# A nanobody against RsfS, side chain by side chain

On the ribosomal silencing factor RsfS from Chlorobiaceae, this nanobody covers a surface where strands, a helix and loops meet. Tryptophans, leucines and a methionine make much of the patch hydrophobic, while an aspartate, a histidine and exposed backbone offer hydrogen bonds.

The target sequence: MPAKKKETAAAPKKAPAEKAAPKKAAPVKVAAKRAPAKKAAVREVDVAELLARRAAELTLEKKCEEVRILDVRALTTMTDFFVIVTADSDRKARAAADHVLEALREDGERPLNIEGMETMRWILLDYVDVVVHIFMPEDRRFYDLESLWSDAAVTTVS

The starting nanobody: EVQLLESGGGLVQPGGSLRLSCAASGRIDEMLKLAWFRQAPGKERELVSEITKSGSTTYADSVKGRFTISRDNSKNTLYLQMNSLKPEDTAVYYCNAKEPGLAGPTDYWGQGTLVTVSS

A model of the two together, with the target as the first chain:
């Protein structure tokens, strides 16, 4: 079902907007922006952290590289953690995404949204409290989400 | 939708100072990053300084020690204090705000304010 819809995050957006000199605000279309998901999520922090670690481990099982967890709980109400990984081929990216989806479904977790499965360059799996990003190496460097979220505490999972 | 409006530019002699302001129509305390960029004639737009949501700041090497970025969340205003101005600082200065998103930010840009440093 995850066709490239208007709600997809797969469209490349960063390079021209960061360097361009727009005189008038023209919003760049980005992935779905949700209202704050949690207001008093402190009591549920262990569950989301466990899910993030589980997703990260599942990508490692499929040989994803540079597997990192960003703790964004203090920075936004949209989600609790990002899991950001590199898959250096289409096949690895698909295998990692499918593995995460299958294993988490067995755990009773279903994603709210899936983007990027058609191109395999940047896959987004939205589990609400955890958002998994699977990037080709070039796309990870280009979009540089880690710089955007530089205030986040980062854990490297190996 | 957030609108950004810069002010405080003008003509100043070398060694002088200016303070730029950027008024926002939305809450700046929810932005991941606020920044000043500049573009001199014939050159690419470059990052001058940025401040993160947590208050961490960075500066281009060319302005370190002379420029100070700050913000006042209660007034929804970003500032750039520019001291010891040089002719090389002549540019249009732009305010930028990055609103968070799951896949990437929404960038908001102001119209720019011209700073001319001339002897």
């Amino acid at each position: 079902m995850p066709a490239k819809k208007k709600e997809t995050a797969a469209a490349p957006k960063k390079a021209p907007a960061e360097k361009a000199a727009p005189k008038k605000a023209a919003p760049v279309k980005v992935a779905a922006k949700r209202a704050p998901a949690k207001k008093a999520a402190v009591r549920e922090v262990d569950v989301a952290e466990l899910l993030a670690r589980r997703a990260a481990e599942l990508t490692l099982e499929k040989k994803c590289e540079e597997v990192r967890i960003l703790d964004v709980r203090a920075l936004t109400t949209m989600t609790d953690f990002f899991v950001i990984v590199t898959a250096d081929s289409d096949r690895k990216a698909r295998a990692a995404a499918d593995h995460v989806l299958e294993a988490l479904r067995e755990d009773g977790e279903r994603p709210l949204n899936i983007e990027g499965m058609e191109t395999m360059r940047w896959i987004l799996l939205d589990y609400v409290d955890v958002v998994v990003h699977i990037f080709m190496p070039e796309d990870r460097r280009f979009y540089d989400l880690e710089s955007l979220w530089s205030d986040a505490a980062v854990t490297t999972v190996s | 939708e957030v609108q950004l409006l810069e002010s405080g530019g003008g003509l100043v002699q070398p060694g002088g100072s200016l303070r730029l302001s950027c008024a926002a129509s939305g809450r700046i305390d929810e932005m991941l990053k606020l920044a000043w960029f500049r573009q001199a004639p014939g050159k690419e737009r470059e990052l001058v300084s940025e401040i993160t949501k947590s208050g961490s700041t960075t500066y281009a090497d060319s302005v370190k020690g002379r420029f100070t970025i700050s913000r006042d969340n209660s007034k929804n205003t970003l500032y750039l204090q520019m001291n010891s101005l040089k002719p090389e600082d002549t540019a249009v200065y732009y305010c930028n705000a990055k609103e968070p998103g799951l896949a990437g930010p929404t960038d908001y840009w102001g119209q720019g304010t011209l700073v001319t440093v001339s002897s």

All structures here are computed rather than measured, and each change in binding reflects how a structure prediction model rates that variant's interface. Every variant is built from and compared with the baseline, the leading design at that point. Residues are numbered sequentially along each chain, with no antibody numbering scheme.

## CDR1 at target L148 and W149

The first replacement, L32->Y in the nanobody's CDR1 loop, is computed to be strongly unfavorable. The original leucine rests against target L148 and W149, and with tyrosine the model cannot place the nanobody reliably. A rigid ring with a polar tip may fit poorly against this hydrophobic pair.

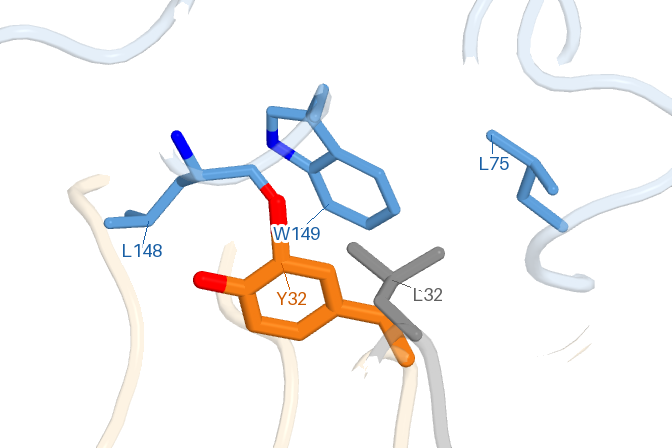
L32->Y near target L75, L148 and W149, with the old side chain in gray, the new one in orange and target residues in blue. Each close-up shows one of several predicted models, with close polar atoms joined by dashes; the text goes by what most predictions agree on, which may be fewer bonds.

At the same position, L32->R is also computed to be strongly unfavorable. Again no dependable binding arrangement emerges. Arginine brings a charge to where leucine meets nonpolar atoms, so both results suggest a preference for a compact hydrophobic side chain. L32 stays.

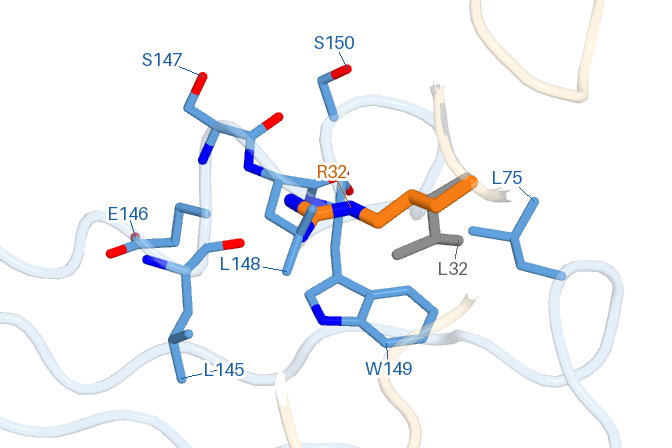
L32->R, overlaid on the baseline pose, with target L75 and the stretch from L145 to S150.

## CDR3 and the hydrophobic patch

Pairing P100->D with G104->L in CDR3 is computed to be roughly neutral. Proline lies against target W149; aspartate keeps that contact, reaches target M78 and hydrogen bonds to target T76. Glycine only grazes target L145 and L148, whereas leucine settles against target W122 and Y143.

The nanobody also moves, and its K53 and L102 lose their packing with target L75 and F82, respectively. Gains and losses plausibly cancel, and neither replacement is kept.

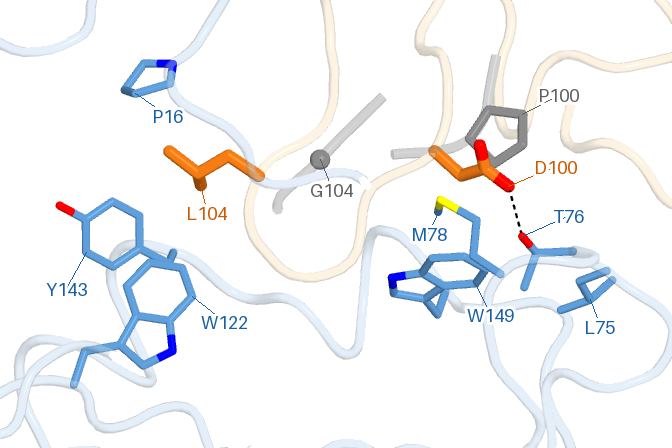
P100->D and G104->L among target T76, M78, W122, Y143 and W149.

Replacing the middle of CDR3 with L102->N is computed to be highly unfavorable. Leucine nestles among target M78, T79, F82 and V131, while its backbone hydrogen bonds to target H133. With asparagine, the nanobody's placement becomes uncertain. The two side chains are similar in size, which points to the polar amide as the likely problem.

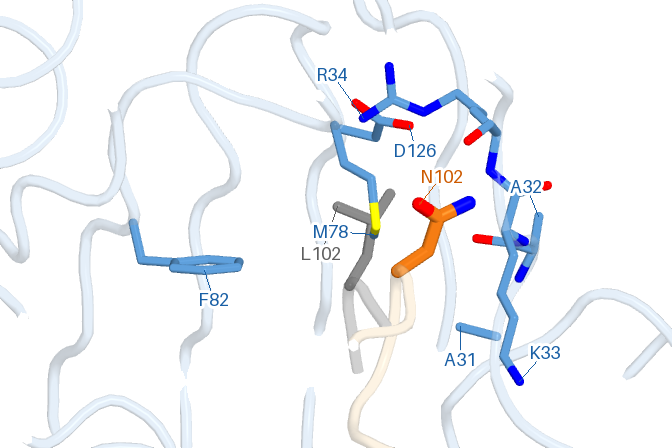
L102->N, superimposed on the baseline pose, with target residues including M78, F82 and D126.

## Around target D151 and L148

Together, S56->R in CDR2 and K98->R in CDR3 are computed to be strongly unfavorable. In the baseline, S56 just brushes target D151, and K98 does the same to target L148. Arginine near an aspartate might suggest a salt bridge, yet the variant yields no trustworthy complex. Such light contacts do not explain the loss, and neither replacement can be singled out.

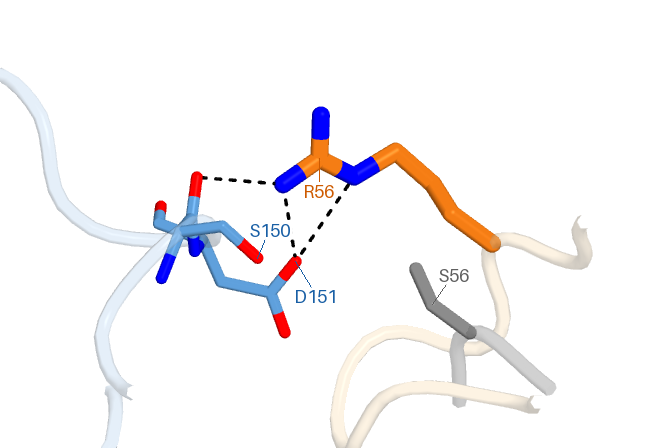
S56->R beside target S150 and D151.

The CDR2 replacement S54->Y is computed to be unfavorable by a wide margin. Serine sits against target D151 and hydrogen bonds to it through both backbone and side chain. With tyrosine, the model finds no convincing placement, perhaps because the ring is too bulky for so close an approach.

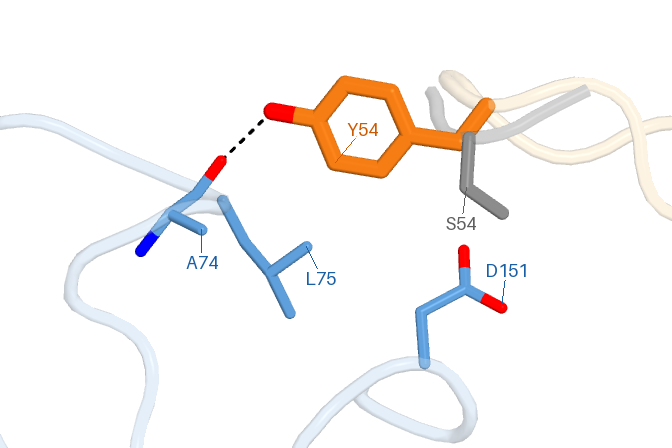
S54->Y next to target A74, L75 and D151.

A variant with S56->H in CDR2 and P105->V in CDR3 is computed to be about neutral. Histidine, like serine, only skims target D151, and valine takes over proline's contact with target L148, as one small nonpolar residue might for another. As the nanobody shifts, its P100 gains contact with target M78, and its K53 loses a hydrogen bond to the backbone of target L75. The baseline is unchanged.

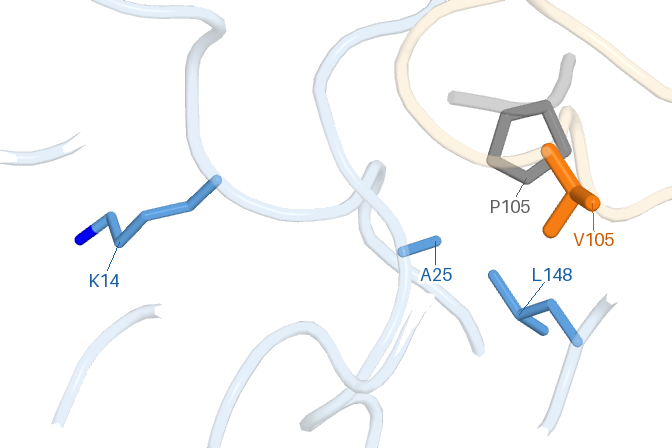
P105->V with target K14, A25 and L148.

## Along CDR3 and across to CDR2

For E99->T in CDR3, the computed effect is strongly unfavorable. Neither glutamate nor threonine keeps a consistent contact with the target, so the contacts leave this result unexplained. The nanobody does change position, and one possibility is that glutamate helps maintain the loop's shape or charge balance.

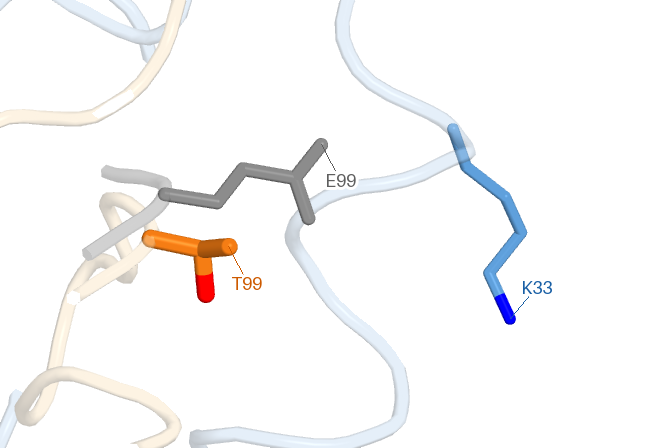
E99->T with the target's K33.

Combining T52->S in CDR2 with L102->F in CDR3 is computed to be very unfavorable. Serine preserves threonine's hydrogen bond to target D151. Phenylalanine keeps the backbone bond to target H133 and still meets target M78 and V131, but exchanges target T79 and F82 for A21 and P22. In the altered pose, nanobody K33 gains a hydrogen bond to target S150. The ring may fit leucine's niche poorly, although this pair does not isolate its effect.

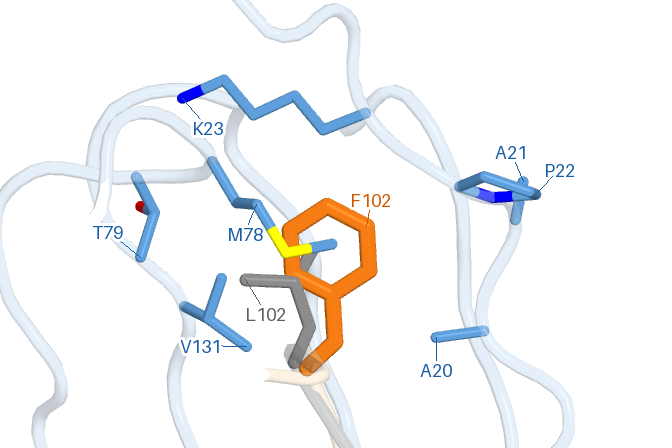
L102->F, with the baseline nanobody overlaid on the new pose, near target A21, P22, M78, T79 and V131.

S56->W in CDR2 and G101->L in CDR3 are jointly computed to be strongly unfavorable. Despite its size, tryptophan stays at the fringe of target D151. Glycine lightly touches target M78, F82 and W149, and leucine grazes only M78 and W149 as the nanobody moves. The added bulk brings no close packing, and either replacement could be responsible for the loss.

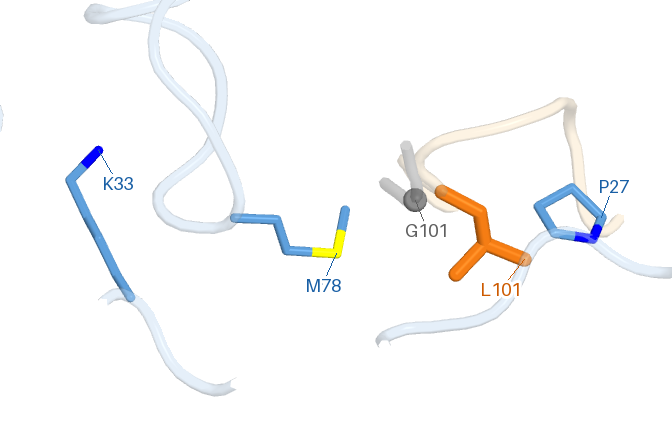
G101->L near the target's P27, K33 and M78.

Two glutamine replacements in CDR3, E99->Q and T106->Q, are computed to be highly unfavorable. The pose changes, but neither position engages the target consistently before or after, so contacts offer no explanation. Losing the charge at position 99 is common to this variant and E99->T, though T106->Q may also contribute.

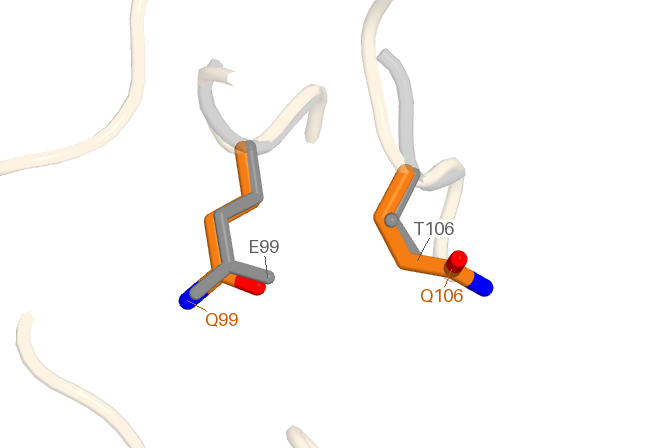
E99->Q and T106->Q, with the baseline nanobody overlaid on the new pose and no target residue close enough to draw.

## CDR2 between target L75 and D151

In CDR2, K53->Y is computed to be strongly unfavorable. Lysine lies along target L75 and hydrogen bonds to that residue's backbone, while its own backbone bonds to target D151. Tyrosine leaves the model unsure where the nanobody sits. A slender, flexible chain probably follows this surface more easily than a ring. The starting design remains the baseline.

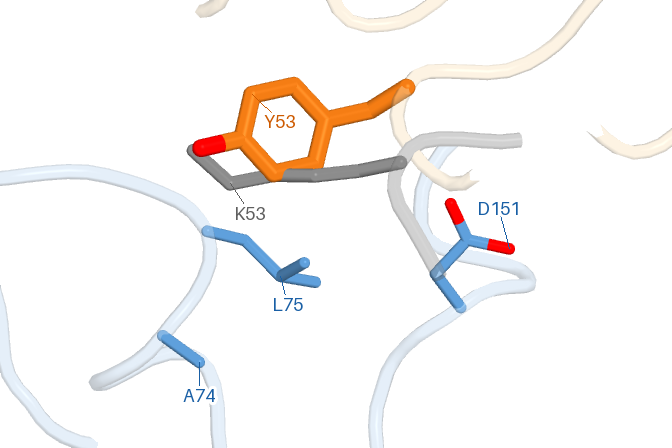
K53->Y alongside target A74, L75 and D151.

One residue along, S54->L is computed to be favorable. Leucine gives up serine's side-chain hydrogen bond to target D151, but retains the backbone bond and packing there and adds contact with target L75. The nanobody shifts, and its K53 loses the hydrogen bond to the backbone of target L75.

The new hydrophobic contact appears to outweigh the lost polar ones, with leucine long enough to reach it yet less bulky than tyrosine. This variant becomes the baseline.

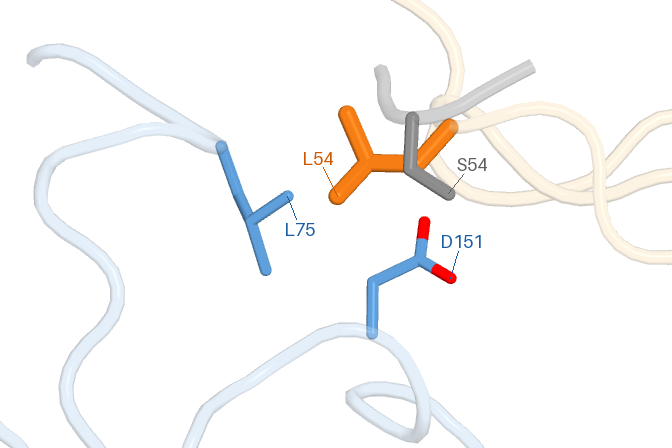
S54->L with target L75 and D151.

## The CDR2 and CDR3 contacts at target M78, L148 and D151

With L54 in place, T52->S in CDR2 plus G101->T in CDR3 is computed to be favorable. Serine's hydroxyl maintains the bond to target D151. Threonine 101 only brushes target M78 and W149, dropping glycine's faint contact with target F82. The pose adjusts, and nanobody K33 gains a hydrogen bond to target S150.

That bond may help, but it also appears in the unfavorable pairing of T52->S with L102->F, so it guarantees nothing. Neither replacement can take sole credit, and both enter the baseline.

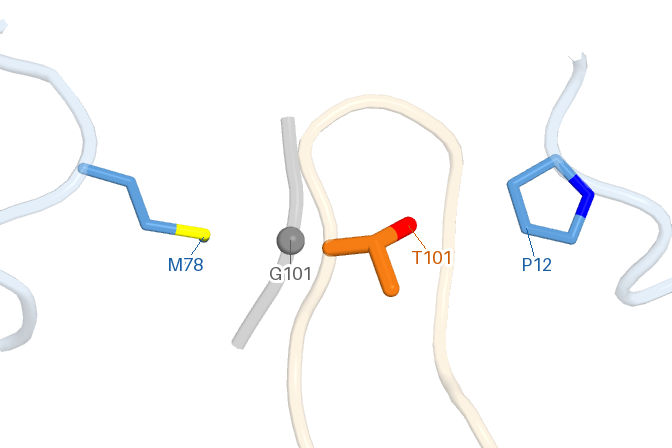
G101->T near target P12 and M78.

The CDR3 replacement P105->L is computed to be strongly unfavorable. Leucine meets target L148 just as proline does, although the nanobody moves, so that contact alone cannot account for the result. Since valine is tolerated here in an earlier paired variant, leucine's extra length seems a likelier cause than the loss of proline's ring. P105 stays.

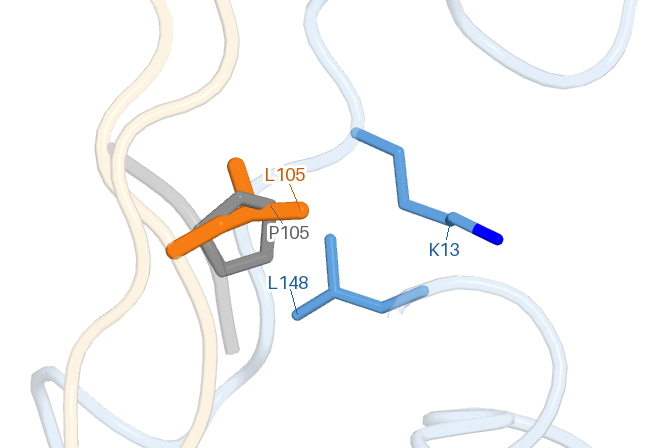
P105->L, with the baseline nanobody superimposed on the new pose, beside target K13 and L148.

Back in CDR2, L54->G is computed to be unfavorable. Glycine keeps the backbone hydrogen bond to target D151, but packing against target L75 and D151 disappears and the pose changes. This supports the idea that leucine's side chain contributes directly, and L54 is retained.

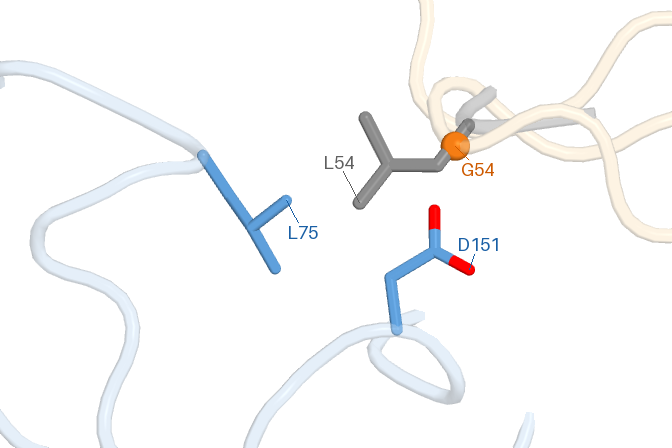
L54->G beside target L75 and D151.

## The interface as a whole

The best design carries T52->S, S54->L and G101->T. Together they are computed to be strongly favorable relative to the start, and the interface is predicted with confidence.

Its sequence: EVQLLESGGGLVQPGGSLRLSCAASGRIDEMLKLAWFRQAPGKERELVSEISKLGSTTYADSVKGRFTISRDNSKNTLYLQMNSLKPEDTAVYYCNAKEPTLAGPTDYWGQGTLVTVSS

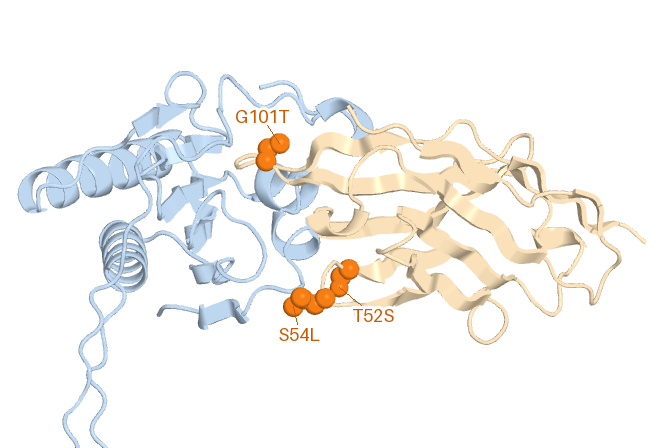
The final complex, with the target in pale blue, the nanobody in pale orange and the side chains changed by T52->S, S54->L and G101->T as orange spheres.

Against this surface, the predictions favor nonpolar side chains of moderate size. Nanobody L32 covers target L148 and W149, and nanobody L102 fills the niche formed by target M78, T79, F82 and V131. Around them, the nanobody's compact P100, A103 and P105 meet target W149, W122 and L148, respectively.

In CDR2, they favor a small hydroxyl residue at 52 and backbone hydrogen bonds from 53 and 54, all directed at target D151, with K53 and L54 lying against target L75. In CDR1, K33 adds hydrogen bonds to target S150 and the backbone of target S147.

The predictions argue against tyrosine at nanobody positions 32, 53 and 54, arginine at 32, glycine at 54, asparagine and possibly phenylalanine at 102, and leucine at 105. They also favor keeping the nanobody's E99, even though it has no lasting contact with the target.